Client: What chemical problem does this site pose for a binder?

Consultant: It mixes greasy and charged surfaces. The target, a redoxin domain-containing protein from Oceanospirillales, presents leucines and phenylalanines among acidic, basic and polar side chains. A binder has to cover the former without burying the latter unpartnered.

Client: Here is the target: MVITYAGSGQSPILDHAFRLSSNNEPLTLRDHFKGHVILMTLLEPEANQEQLEALKQMFLRYRLRHFTVVGIHPETVQVTSNVSFPLLKLPTDSDHEHFQMLTGLAGPSGMTVCLVNRRGHQAAVFPDDPVPGNSKFMQKLEMLLAEHR

And the starting minibinder: MKTAKEYQEKKNKKVYEKQYKYIKKRVPEVTEDDFYFALLLFDNYTPEERFKKVLEYFEEIKKAQ

Here is the predicted structure of the unmutated complex.
Amino acid sequence: MVITYAGSGQSPILDHAFRLSSNNEPLTLRDHFKGHVILMTLLEPEANQEQLEALKQMFLRYRLRHFTVVGIHPETVQVTSNVSFPLLKLPTDSDHEHFQMLTGLAGPSGMTVCLVNRRGHQAAVFPDDPVPGNSKFMQKLEMLLAEHR
Amino acid sequence: MKTAKEYQEKKNKKVYEKQYKYIKKRVPEVTEDDFYFALLLFDNYTPEERFKKVLEYFEEIKKAQ
């Protein structure tokens, strides 16, 4: 009989090397958010403040249900808004492009978000849909939040 | 890589334990890992301002529940 532990499997997403934007400290999502449902988005230079505010409110609302939002941006993009959720950067444009391909966050609109389940596996990608106003997104989020840790 | 807790403990264990207990009383759902990550998130502030930012962070989260 094979015993499988929740959150113990390999995950390229959880193990990807990032740096925290505020202080440049290296980190992985596994070290800090294992067992969380994670909303990931790539922040483009054109990211608008309404989208950032919507993500902030979602993060604040669901954070204590083991949910986190991470905003990922290239080294050259500066995010000046107080978003409350972690901002992570990738050291080079090549790393940024690779991560876009890995996650499917390469949408031209800049509105693409990815949901990662509690085991670190990509569960959904929502291109071009504003959140949280998307009922399909909210249904999927609630399903993922209800999964056992 | 080191966890946020391991990084911070080699610096100021007793201070952080008191700060965590203070926050835990206000927001019981906060775990130790949550607290130490918040310290890391605000590591670029002075120690006094850092705790203020961490407290505001969790109070904002609690208010949004």

Consultant: Every structure and binding outcome here is computed, and none has experimental support. Each trial is compared with the template, the best design so far.

Client: The first trial is L40F, in the binder's second helix. What does it do?

Consultant: L40 rests against the target's L20 and E25, with a backbone hydrogen bond to N23. Predicted binding is stronger, so F40 enters the template. It keeps those contacts and adds the target's L27 and H32, probably because the broad ring covers surface that leucine cannot reach.

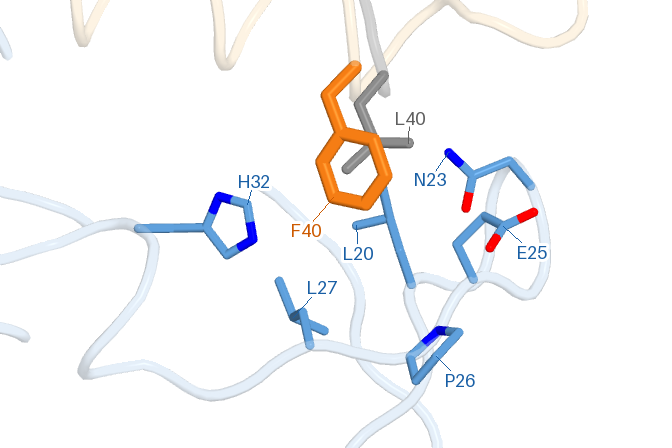
L40F beside target L20, E25, L27 and H32, with the old side chain gray, the new one orange and target residues blue. Dashes in these pictures mark polar contacts in a single prediction; the text counts only contacts that most of the models share.

Client: What about D34E, D43N and A64H together?

Consultant: D34 forms a salt bridge with target R63, D43 sits near the like charge of target E25, and A64 touches target L60. Predicted binding is weaker. E34 keeps the bridge, N43 hydrogen-bonds to N23 and E25, and H64 adds target K56. However, binder Q65 loses its hydrogen bonds to the backbone of target L60 and R61. The bulkier histidine may displace its neighbor, but no change is tested alone.

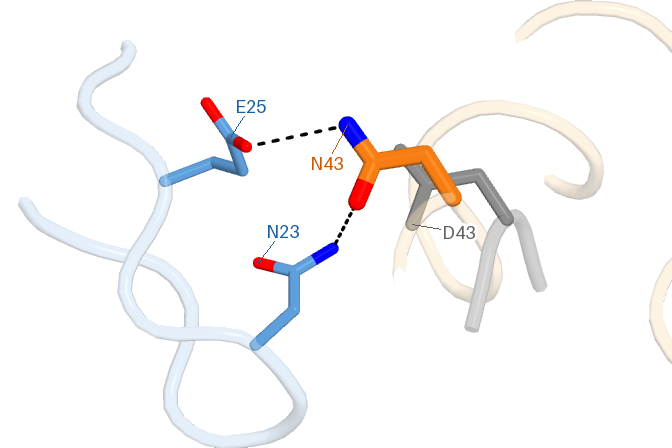
D43N with target N23 and E25.

Client: And F37Y, which adds just a hydroxyl?

Consultant: F37, in the second helix, nestles against the target's H32, F33 and P86. Predicted binding is much weaker, and no reliable pose emerges. The hydroxyl may land somewhere greasy or cramped, with no partner to replace water.

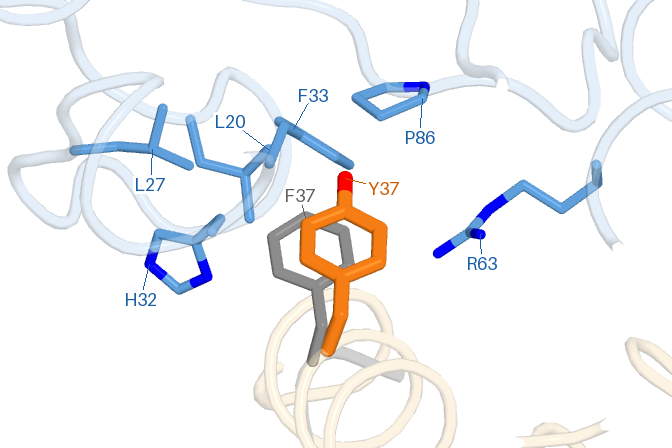
F37Y among target H32, F33 and P86.

Client: How does F40N fare?

Consultant: F40 spans the target's L20, E25, L27 and H32. Its replacement gives weaker predicted binding. N40 has only a backbone hydrogen bond to target S22, and binder E60 loses its salt bridge to target K56. Binder M1 gains contacts, but these apparently cannot make up for a small polar amide leaving the leucines uncovered.

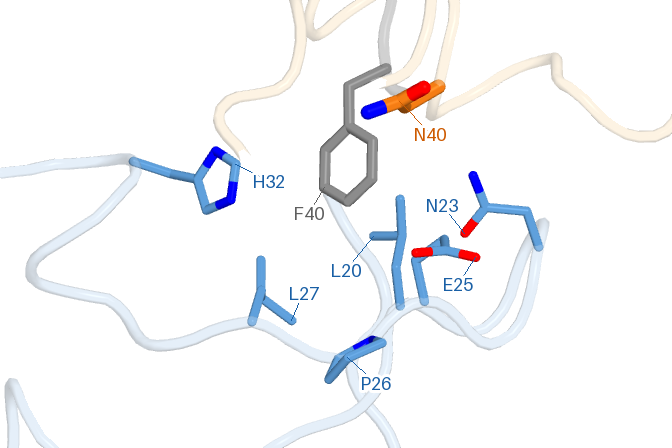
F40N near target L20, N23, L27 and H32.

Client: Suppose F40T comes with I61V.

Consultant: F40 covers the patch around target L20, while I61, in the third helix, leans on target R63 and L64. The pair makes predicted binding much weaker, with no dependable placement. Both side chains shrink, so lost packing is plausible at either position.

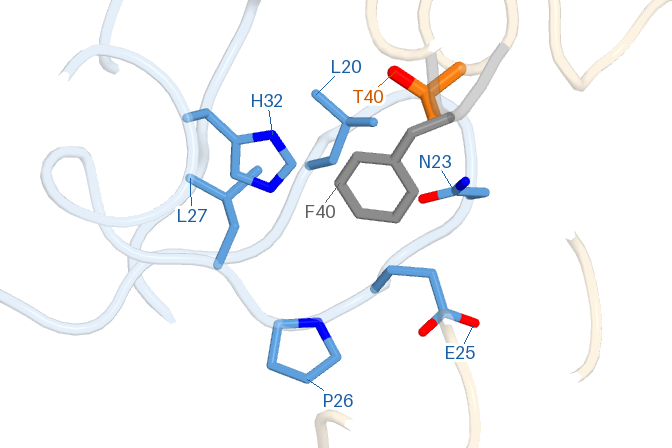
F40T beside target L20, E25 and L27.

Client: What happens with F40W and E60Y?

Consultant: Besides replacing the F40 ring, this alters a third-helix glutamate that pairs with target K56, touches L60 and hydrogen-bonds to S84. Again, predicted binding is much weaker, and the pose is uncertain. Tryptophan may be too large here, or losing the charge pair may be enough.

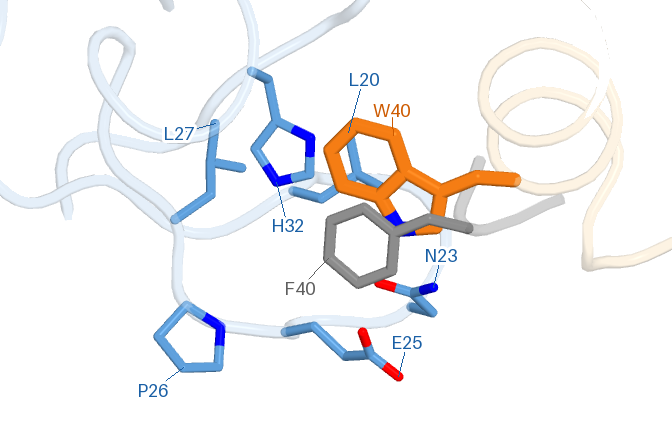
F40W with target L20, L27 and H32.

Client: How about L41Y with Y57A?

Consultant: L41, in the second helix, touches target L20 and makes a backbone hydrogen bond to S22. Y57, in the third, lies against target F59. Predicted binding comes out much weaker, without a trustworthy pose. Alanine cannot replace an aromatic contact, and tyrosine could crowd position 41; either might be responsible.

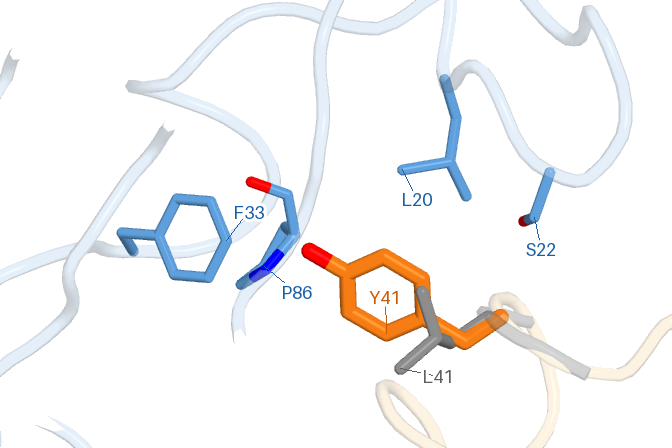
L41Y laid onto the earlier design's pose, near target L20, S22 and P86.

Client: And F37A combined with L41H?

Consultant: These binder residues cover neighboring target surface, F37 at H32, F33 and P86, and L41 at L20. The result is much weaker predicted binding and no settled pose. Removing a ring while adding polarity nearby probably strips away hydrophobic contact, though the two effects cannot be separated.

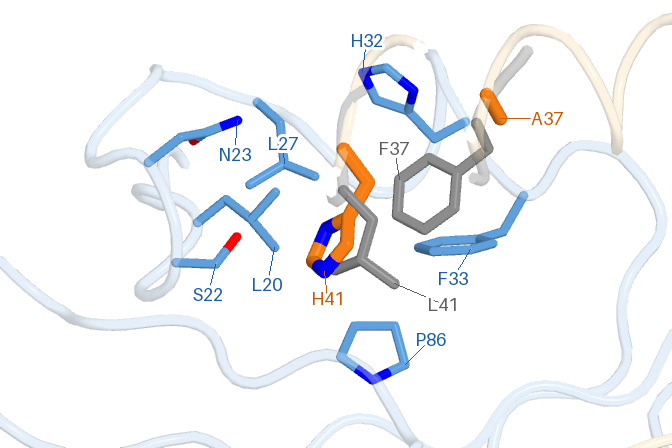
L41H and F37A laid onto the earlier design's pose, by target L20, H32, F33 and P86.

Client: F37I keeps that position hydrophobic. What follows?

Consultant: It swaps the ring lying against target H32, F33 and P86 for a branched chain. Predicted binding is much weaker, and the binder cannot be placed with confidence. Greasiness alone seems insufficient, so this hollow may need a flat aromatic face.

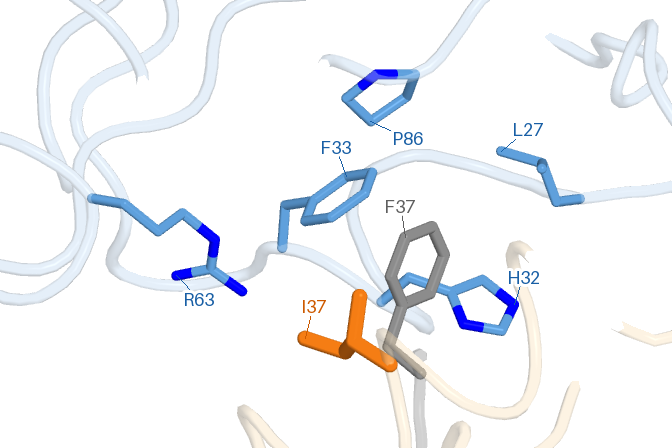
F37I beside target H32, F33 and P86.

Client: What do F40K and I61G do?

Consultant: They replace the ring over target L20 and L27 and the side chain against target R63 and L64. Predicted binding is weaker, with no reliable pose to inspect. Lysine brings charge to a greasy patch, while glycine removes packing and can loosen a helix, so both are suspects.

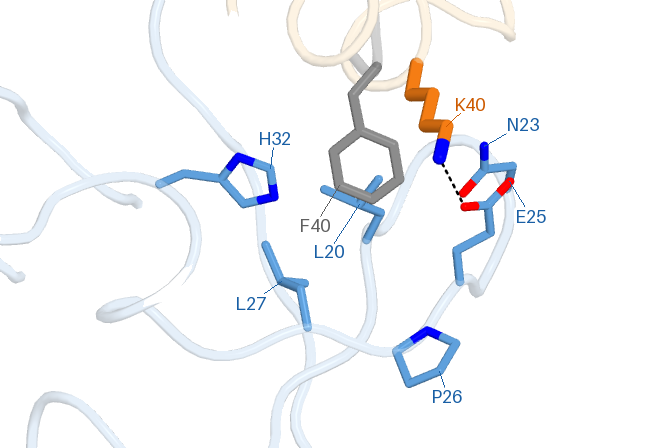
F40K near target L20, E25 and L27.

Client: Consider E29K with F37W.

Consultant: E29, in a binder loop, touches target L64, and F37 meets target H32, F33 and P86. Predicted binding is stronger, and both changes join the template. K29 still touches L64, whereas W37 keeps the old contacts and adds target L20 and L27. The larger ring system plausibly fills the hollow better, offering more flat surface than isoleucine and lacking tyrosine's hydroxyl. Still, the charge reversal could contribute.

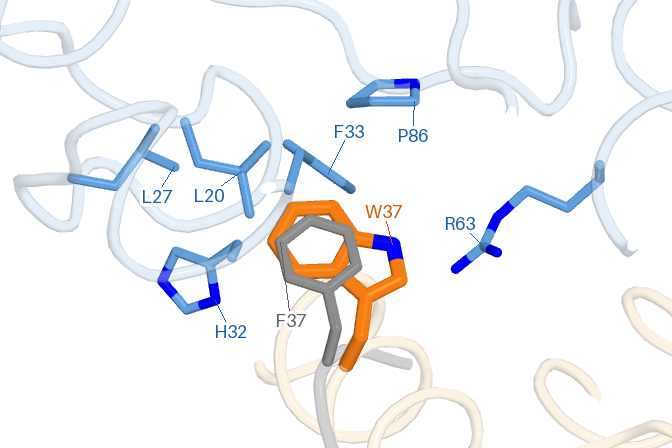
F37W among target L20, L27, H32, F33 and P86.

Client: With that template, what does F40M do?

Consultant: F40 now contacts target L20, E25 and H32, with its backbone bonded to N23. Methionine makes predicted binding much weaker. It packs only against L20, and the backbone bond shifts to target S22. Binder Y7, L41 and D43 gain contacts, but binder E60 loses its bond to target S84. A flexible chain probably holds this patch less well than a rigid ring.

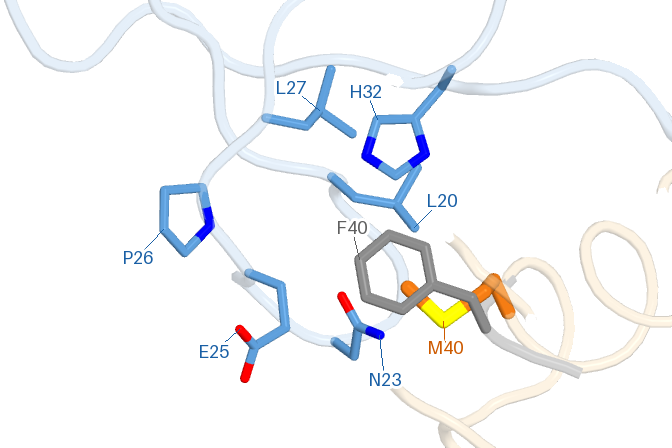
F40M with target L20, E25 and H32.

Client: And F40Y plus I61N?

Consultant: F40 sits on that same patch, and I61 here meets target L60, R63 and L64. Predicted binding is much weaker, and no convincing pose appears. Each change puts a polar group near leucines, a likely cost that cannot be assigned to either alone.

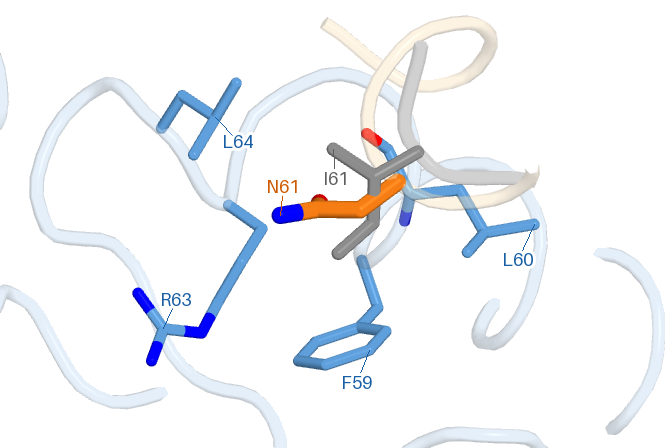
I61N laid onto the earlier design's pose, beside target F59, L60, R63 and L64.

Client: What comes of L41M and D43F?

Consultant: L41 contacts target L20 and S22, while D43, in the following loop, only grazes target N23. Together they give stronger predicted binding, and the template takes both. M41 merely brushes L20, S22 and N23, and F43 brushes N23 and E25. Elsewhere, binder F40 regains target L27 and binder N44 meets N23. The light new contacts explain little; removing a negative charge near E25 or resettling the loop may help.

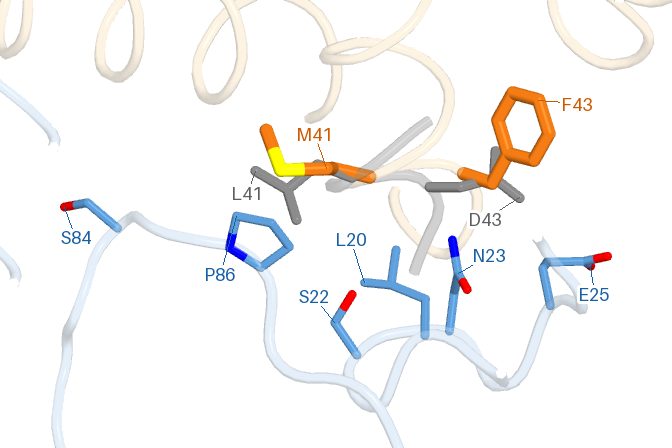
L41M and D43F near target L20, S22, N23 and E25.

Client: How do T31N and E60V fare?

Consultant: T31, in a binder loop, has only a glancing contact with target H66, whereas binder E60 engages target K56, L60 and S84. Predicted binding is much weaker, and the placement is unreliable. Valine can form neither the salt bridge nor the side-chain hydrogen bond, making it the likelier cause, although T31N is not excluded.

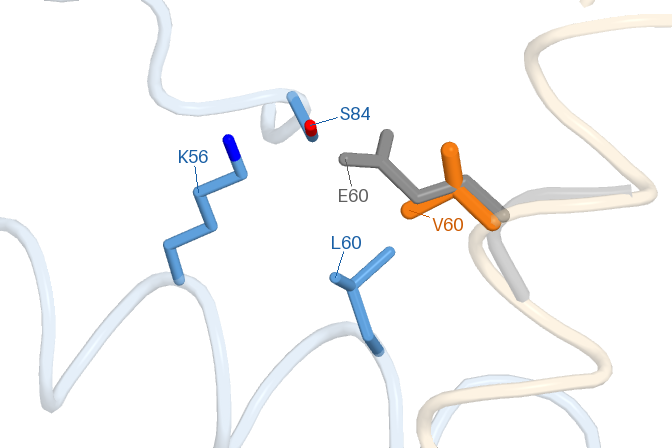
E60V laid onto the earlier design's pose, with target K56, L60 and S84.

Client: What about K13S, F43K and F51Y?

Consultant: K13 and F51, in the first and third helices, have no lasting target contact, and F43 skims target N23 and E25. Predicted binding is stronger, so all three carry forward. K43 lies along E25 and forms a salt bridge with it, and binder M41 gains a backbone hydrogen bond to N23. Charge pairing is the likeliest reason, though S13 and Y51, still without steady contacts, could act through the fold.

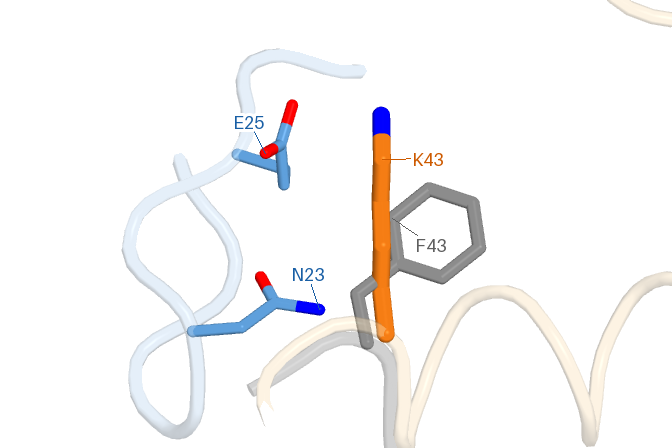
F43K beside target N23 and E25.

Client: Which design is best overall?

Consultant: This latest template, with a confidently modelled interface and much stronger predicted binding than the start: MKTAKEYQEKKNSKVYEKQYKYIKKRVPKVTEDDFYWALFMFKNYTPEERYKKVLEYFEEIKKAQ

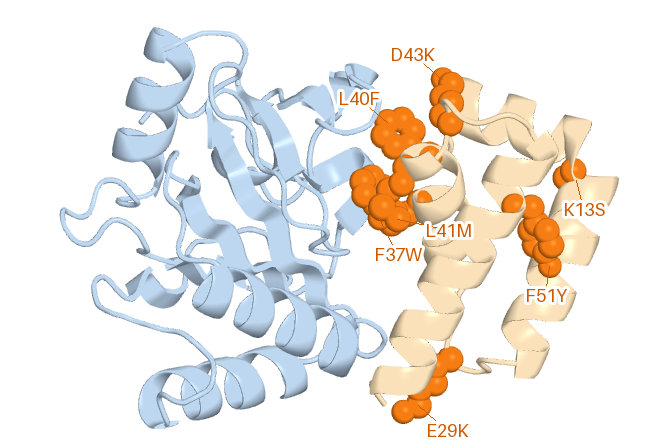
The whole final complex, with the target pale blue, the binder pale orange and side chains differing from the start as orange spheres.

Client: So what does this target want from a binder?

Consultant: The predictions favor two aromatic anchors on the second helix: tryptophan at 37 against target L20, L27, H32, F33 and P86, and phenylalanine at 40 across L20, E25, L27 and H32. Beside them, they favor a hydrophobic residue at 41 and backbone hydrogen bonds to target N23.

Around that core, the favored design matches charges, pairing binder K43 with target E25, binder D34 with target R63, and binder E60 with target K56. Its third helix keeps Y57 against target F59, I61 against target R63 and L64, and a small A64 beside Q65, which bonds to the target's backbone. Support for these outer positions comes from contacts and combined changes, so it is less certain.

The clearest things to avoid, on these predictions, are tyrosine or isoleucine at binder position 37 and asparagine or methionine at 40. More tentatively, they disfavor removing the binder's charge at 60 or making position 61 smaller or polar.